The target is a DNA 3'-5' helicase from Helotiales, possibly a single domain of it: MRSKASFRRRQRETTNDTRDLVHDAENTTSMLAIQGLVEKARYASGEVQKGIIQAGLQRHLYPFKPRQKRVDAIWHLVFKKEDLLLAAKISFGKSIIFQTAPLFCRGGIGLIIIPLDRIGQEQCIKIQRLPGARSVFINGGTDKTDALAQEIEMGAYTHLIMGPEIAAGWFRSIARNPSFKRRVSIIAIDELHLVAL

The starting binder is a nanobody: QVQLQESGGGLVQAGGSLRLSCAASERTDNVLIMGWFRQAPGREREFLAQINLDIGLTYYAESVKDRTTISRDNAKNTVYLEMNNLNADDTGIYFCAAKNLATHGKGQKFDYWGQGTQVTVSS

Co-folded model of the target and the binder:
Amino acid sequence: MRSKASFRRRQRETTNDTRDLVHDAENTTSMLAIQGLVEKARYASGEVQKGIIQAGLQRHLYPFKPRQKRVDAIWHLVFKKEDLLLAAKISFGKSIIFQTAPLFCRGGIGLIIIPLDRIGQEQCIKIQRLPGARSVFINGGTDKTDALAQEIEMGAYTHLIMGPEIAAGWFRSIARNPSFKRRVSIIAIDELHLVAL
Amino acid sequence: QVQLQESGGGLVQAGGSLRLSCAASERTDNVLIMGWFRQAPGREREFLAQINLDIGLTYYAESVKDRTTISRDNAKNTVYLEMNNLNADDTGIYFCAAKNLATHGKGQKFDYWGQGTQVTVSS
């Protein structure tokens, strides 16, 4: 006859295993390693999951400790897969969400809609400096070939930055591709009013 | 710099299969997409298939997609090509290639190439 002690030991051992994931994240050498830990932590507690997000941000992406609200937002996008859409003015502190969320998921994509080319180019340059990021800025001067569309569909880029006209026009068929849609981690729209749900 | 080494070529009977391997000397963040091409005598180089090493997405040339499979083994830094129901038109040199997706990412073309492996299909 099995005892309650045996059952409780199994529960505690599972908790200790997930604690090790945060420690592992704090000792990773790349965002690729962080992505592996995110996959392993699929069923871990929210505390463990947020610890991995915090470690990835602080160890690899930024020299500062991220605010808890930003960790929570990225956690929702990465682990809970809630609210793909971020509609807000792009400002200090909020850029971290769309700059980093795609980097936590293998094959993750951030779609960033910025109406002003100067701001779009600035964001592209900032994101290009992040380890593991591959960003492209698509504007009126971009040669919009079938080869570029195929590269996007094949997962060549982690971040796609464009104005609303291109998003609604040339990019529309790419955005409808089911394989592409499934990989989108976040859609960030600059300087638009929030849409009431 | 990535070095690519193809293997598995040779003489194959018509109706048979080929199984090619491409070992990459290293995996870098800039080498994410690998593919296979071939060149028949007197013809231009032809795209066959490509794969995203991270997520396993594949894309095939329409002319061969019904009998062709590209796959990867990331632990070995190796990409494979399998093609069935070979015929004489499949004779040629088969090349492994990789895209350089550096930060200024005009990596729409394959930049790294293997030396190629000969496949000959006998009737």

We number each chain sequentially, without an antibody numbering scheme. Every structure and outcome here is a computed prediction, untested by experiment.

The site on the target includes helical Glu151 and Met154, the adjoining loop from Gly155 to Tyr157, a strand carrying Arg134, and two more arginines, Arg106 and Arg183. The binder's CDR2 sits around Met154, CDR1 touches Ala156, and CDR3 reaches Arg134 and Glu151. Each design modifies the best so far, which we call the reference.

## Design 1

Gln50Val + Asn52Tyr + Leu57Asn is expected to reduce affinity greatly. All three original CDR2 residues contact the target's Met154, Asn52 through a hydrogen bond to its backbone. The variant has no reliable pose, and we cannot apportion the blame.

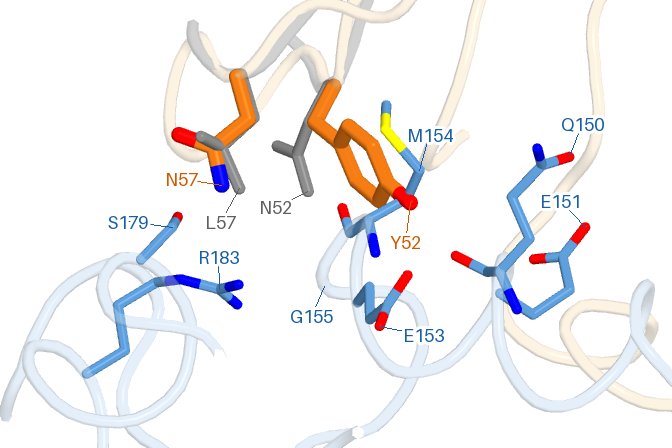
Asn52Tyr + Leu57Asn laid onto the earlier pose near the target's Met154 and Arg183, with old side chains gray, new ones orange and target residues blue. Throughout, dashed lines are the polar contacts of just the one model drawn; a bond that most other predictions lack is treated as absent in the text.

## Design 2

With Thr28Ser + Leu57Ile + Gln108Gly, predicted affinity is higher. In CDR3, Gly108 makes a backbone hydrogen bond to the target's Glu151, where glutamine only packed; perhaps shedding the side chain lets the loop approach. Ile57 keeps the target's Met154 but leaves Arg183, and the binder's Tyr59 now reaches Met154 too. Position 28 has no lasting contact either way. We carry all three forward as the reference, without knowing each one's share.

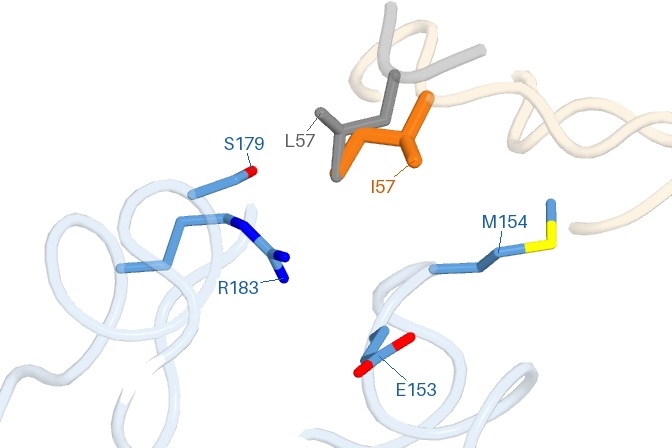
Leu57Ile beside the target's Met154 and Arg183.

## Design 3

Ile51Trp + Ile55Glu + Gly107Arg is predicted to be strongly deleterious. The binder's Ile55 rests against the target's Arg106, Gly107 and Arg183, while the other two positions only graze the surface. No dependable pose emerges; added bulk or added charge could be responsible.

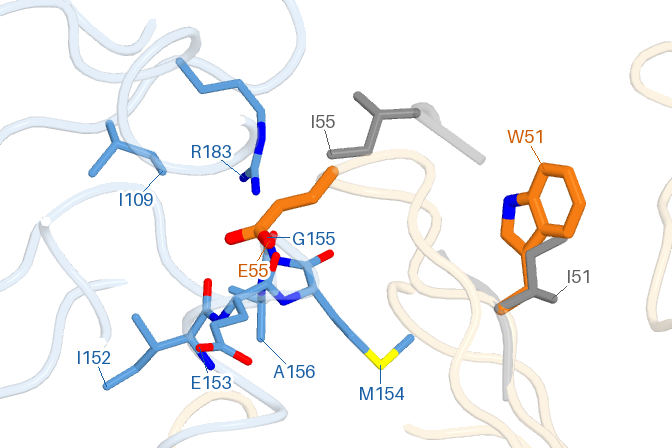
Ile55Glu + Ile51Trp laid onto the earlier pose near the target's Met154 and Arg183.

## Design 4

Ile55Asp alone gives much lower predicted affinity, and the model cannot place the binder confidently. An acid beside two target arginines might sound attractive. But arginine also has a long hydrocarbon stem, and the likely lesson is that this spot needs nonpolar packing, which aspartate cannot supply.

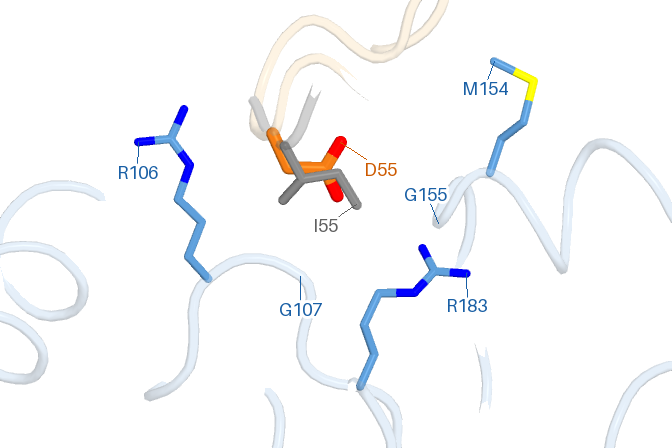
Ile55Asp with the target's Arg106, Gly107 and Arg183.

## Design 5

Ile55Ser + Ile57Leu + Tyr59Arg is inferior by the score. Ser55 only brushes the surface that isoleucine covered. Arg59 still touches the target's Gln150, but loses tyrosine's hydrogen bond to it and the contact with Met154. Leu57 regains the target's Arg183, yet thinner CDR2 packing overall plausibly explains the decline.

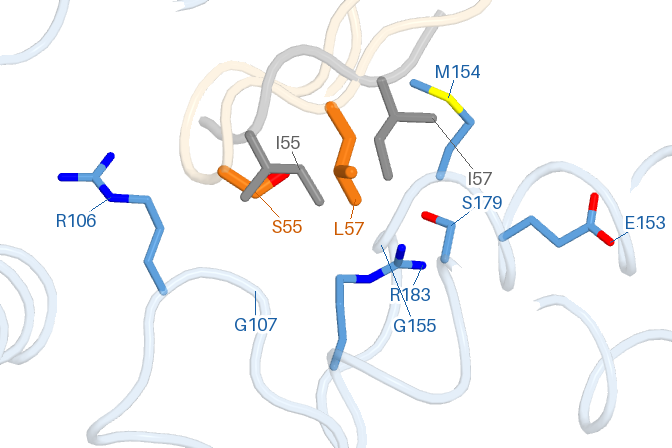
Ile57Leu + Ile55Ser near the target's Arg106, Met154 and Arg183.

## Design 6

Ile33Val + Tyr59Phe + Gly107Ala is predicted to be about neutral, so the reference stands. Val33 loosens contact with the target's Ala156. Phe59 keeps the ring packing on the target's Gln150 and Met154, without the hydrogen bond. Ala107 adds packing on the target's Ala147 and Leu148. Elsewhere, the binder's Asp54 gains a backbone hydrogen bond with the target's Arg106, but the binder's Arg72 comes close to that same positive charge. Gains and losses may cancel.

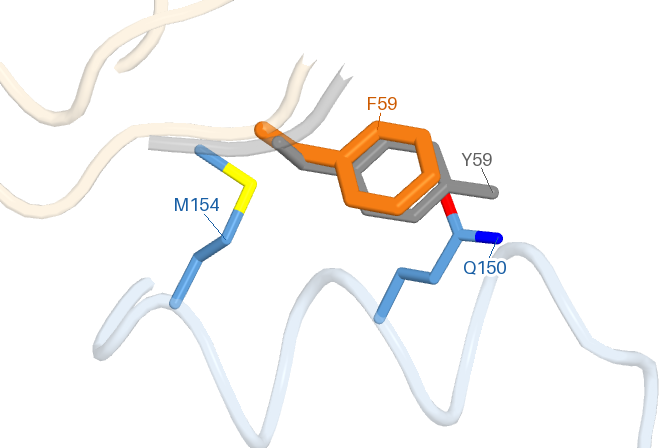
Tyr59Phe against the target's Gln150 and Met154.

## Design 7

Ile57Gly is expected to reduce affinity. Without a side chain, this position scarcely reaches the target's Met154. The binder's Ile33 and Lys99 pick up contacts, apparently too little to replace the hydrophobic cover on that methionine.

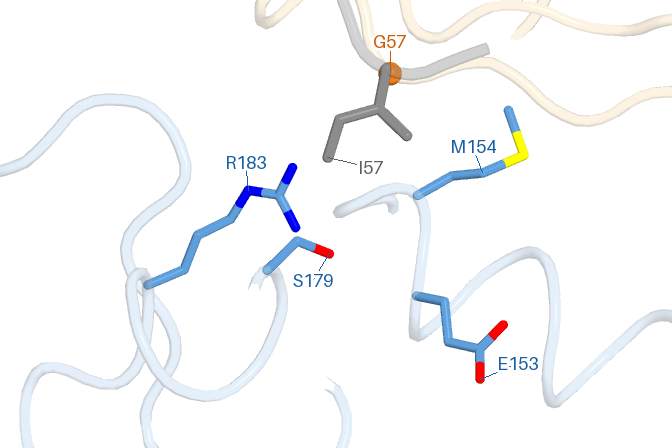
Ile57Gly beside the target's Met154.

## Design 8

Predicted affinity falls sharply with Asn52Asp. In the reference, the binder's Asn52 hydrogen-bonds to the backbone of the target's Met154 and Gly155; the variant finds no convincing pose. Aspartate has nearly the same shape but is charged and cannot donate a hydrogen bond, suggesting that the amide itself matters.

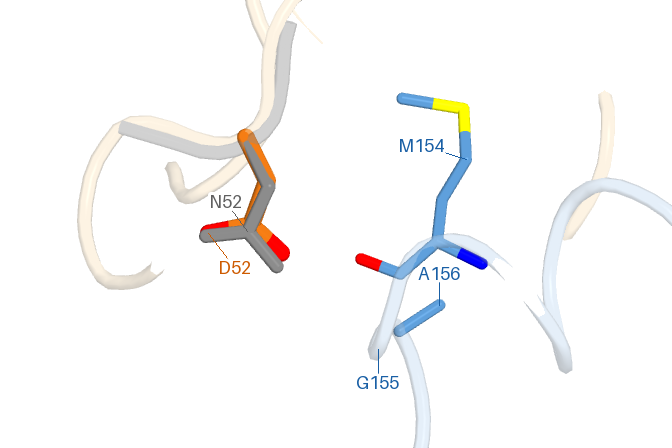
Asn52Asp laid onto the earlier pose by the target's Met154, Gly155 and Ala156.

## Design 9

Leu32Pro + Asn52Lys + Gly105Asn is far inferior by the score, with no trustworthy pose. The binder's Leu32 only skims the target, and its Gly105 makes a backbone hydrogen bond to the target's Tyr157. Losing Asn52 again may be enough, though adding proline and removing glycine could also reshape the loops.

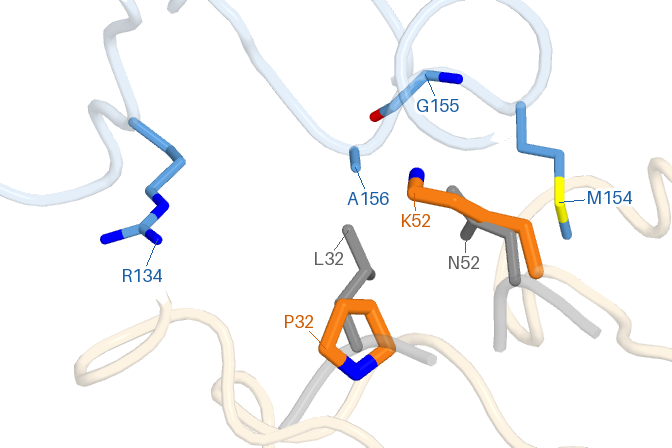
Asn52Lys + Leu32Pro near the target's Arg134, Met154 and Gly155.

## Design 10

For Leu32Gly + Ile57Leu + Gly108Ser, predicted affinity is much lower. Gly32 loses CDR1's light touch on the target's Arg134, Gly155 and Ala156, and the binder's Tyr59 loses its hydrogen bond to the target's Gln150. Ser108 keeps the backbone bond to the target's Glu151, and Leu57 covers Met154 and Arg183. These modest changes do not fully explain so large a drop.

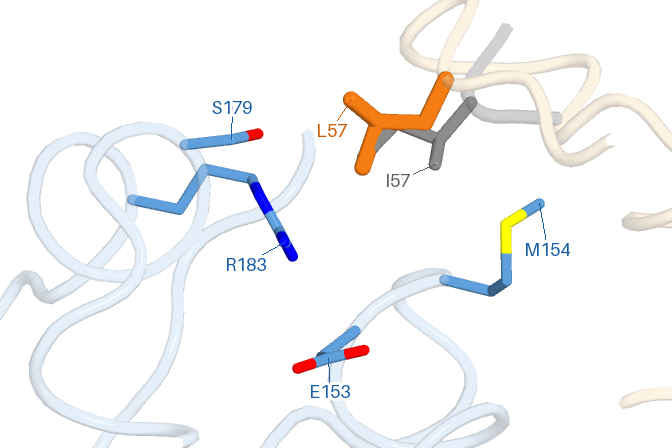
Ile57Leu with the target's Met154 and Arg183.

## Design 11

Gly107Ser leaves predicted affinity essentially unchanged, and we keep the reference. Glycine grazes the target's Ala147 and Glu151; serine grazes Glu151 and Tyr157. There seems to be room for a small side chain, but the hydroxyl finds no partner.

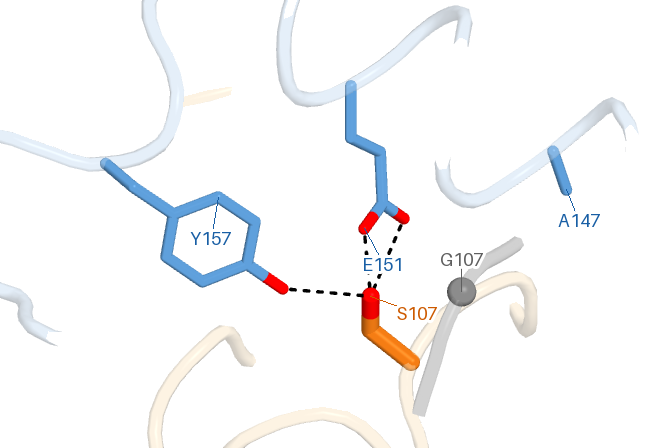
Gly107Ser near the target's Ala147, Glu151 and Tyr157.

## Design 12

Leu32Val is expected to enhance affinity, and this design becomes the reference. Where leucine barely reached the target's Arg134, valine packs against it. In CDR3, Lys99 gains contact with the target's Glu151 and Leu101 with Tyr157. The shorter, branched side chain may let both loops settle closer.

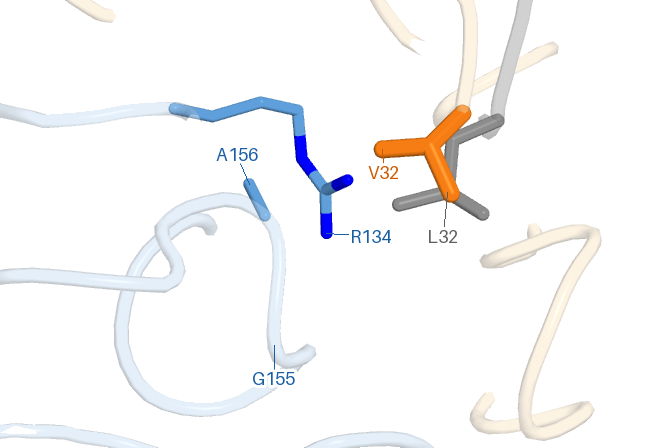
Leu32Val beside the target's Arg134, Gly155 and Ala156.

## Design 13

Ile33His + Gln50Glu + His104Tyr is predicted to be highly deleterious, and its pose is unresolved. The binder's Ile33 and Gln50 both lie against the target's Met154, while His104 has no steady partner. Greater polarity and a new charge beside the methionine are a plausible cause.

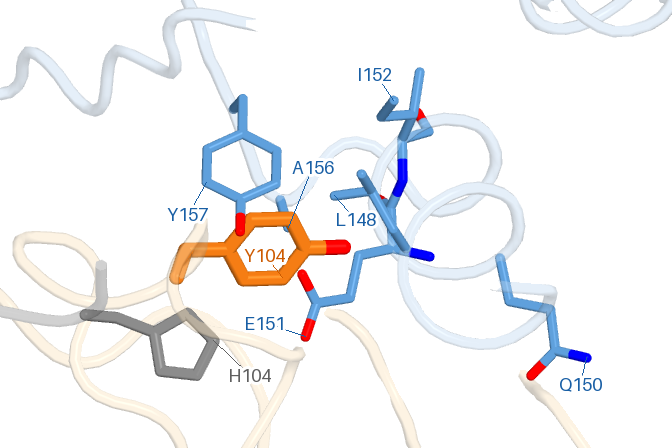
His104Tyr laid onto the earlier pose near the target's Leu148, Glu151 and Tyr157.

## Design 14

Asp29Tyr + Ile33Val + Asn52Pro scores far below the reference. CDR1's Asp29 touches the target's Gly132 and makes a backbone hydrogen bond with Arg134, but the variant cannot be placed reliably. Val33 appeared in a neutral design, so suspicion falls on the bulky tyrosine and on proline, which cannot reproduce Asn52's bonds.

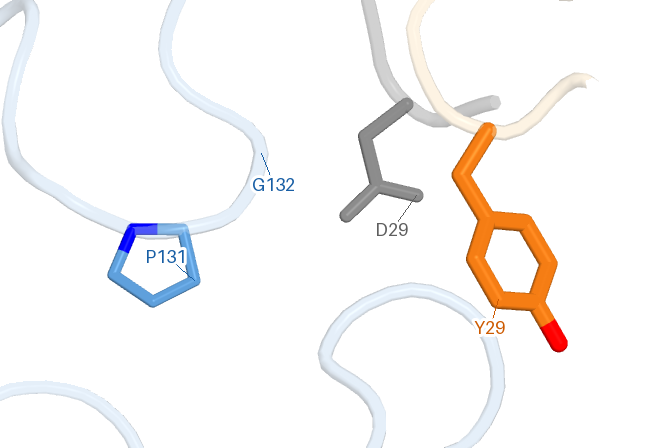
Asp29Tyr laid onto the earlier pose by the target's Pro131 and Gly132.

## Design 15

Asn30Asp + Asn52Met + Gly108Arg is expected to reduce affinity severely, again leaving the pose uncertain. The binder's Asn30 has only marginal contacts. Methionine removes the amide at 52, and arginine may crowd the backbone's approach to the target's Glu151, despite their opposite charges.

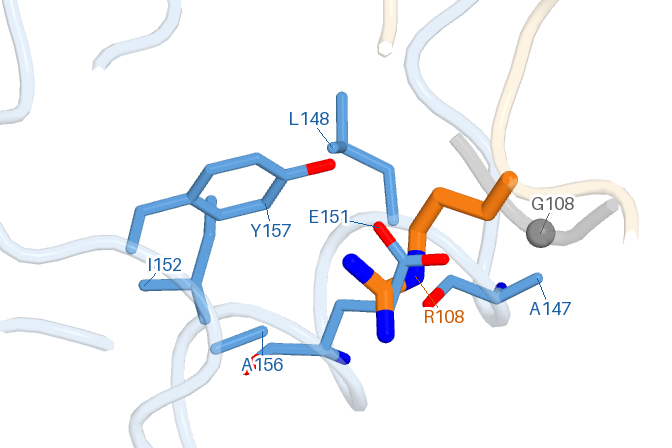
Gly108Arg laid onto the earlier pose near the target's Leu148, Glu151 and Tyr157.

## Design 16

With Ile57Leu alone, predicted affinity is lower. Both isomers pack on the target's Met154, so the contacts do not explain the difference. Isoleucine's branching may simply fit better here.

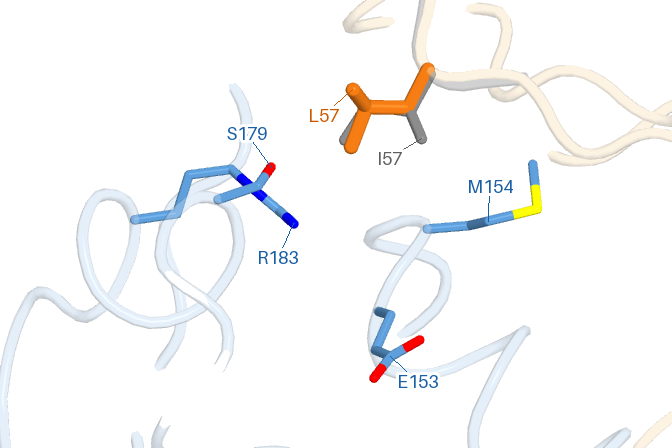
Ile57Leu next to the target's Met154.

## Design 17

Asp29Glu + Ile57Leu + Gly107Ala is predicted to be beneficial and becomes the reference. The longer Glu29 hydrogen-bonds to the backbone of the target's Met31 and Gly132 and packs on its Leu32, in place of the bond to Arg134. Ala107 again meets the target's Ala147 and Leu148. The binder's Val32 gains the target's Ala156 and Thr103 gains Gln128, while Ile55 loses the target's Gly107. Leu57 stays on the target's Met154. Since leucine was unfavorable alone, the gain probably comes from Glu29, Ala107 or both.

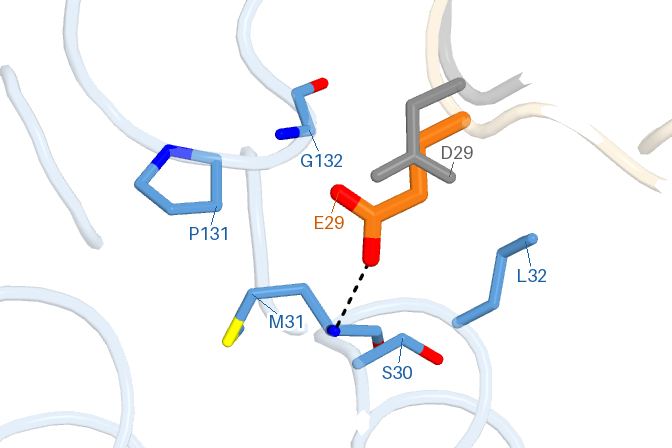
Asp29Glu with the target's Met31, Leu32 and Gly132.

## The final design

Design 17 is the best overall: QVQLQESGGGLVQAGGSLRLSCAASERSENVVIMGWFRQAPGREREFLAQINLDIGLTYYAESVKDRTTISRDNAKNTVYLEMNNLNADDTGIYFCAAKNLATHGKAGKFDYWGQGTQVTVSS

It differs from the start by Thr28Ser + Asp29Glu + Leu32Val + Gly107Ala + Gln108Gly, with position 57 back at leucine. Its predicted affinity is far higher, and its interface is confidently modelled.

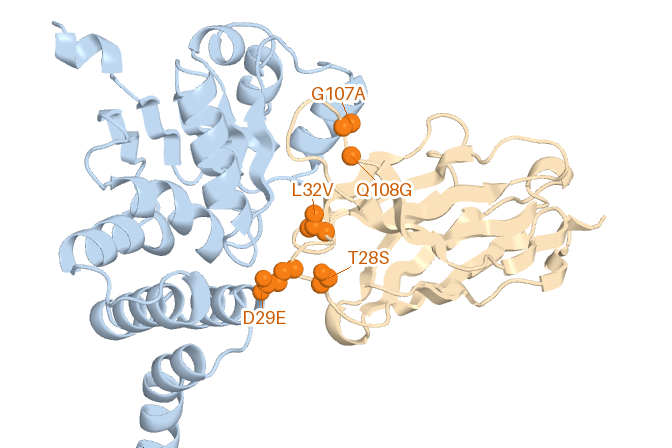
The final complex, target pale blue and binder pale orange, with side chains that differ from the start as orange spheres.

## What this target wants

The predictions favor a CDR2 that holds the target's Met154 region through Asn52's backbone-directed hydrogen bonds and surrounding nonpolar packing. That means Ile55 against the target's arginines, a branched hydrophobe at binder position 57 and an aromatic ring at 59, supported by Gln50 and CDR1's Ile33.

Elsewhere they favor a close fit. The binder's Val32 suits the target's Arg134. With less certainty, because they arrive in combinations, Glu29 suits exposed target backbone, Ala107 suits the target's Ala147 and Leu148, and Gly108 allows a backbone bond to its Glu151, which also forms a salt bridge with the binder's Lys99.

They argue against replacing Asn52, putting an acid at binder position 55 or stripping the side chain from 57, and, more tentatively, against bulky residues at 107 and 108.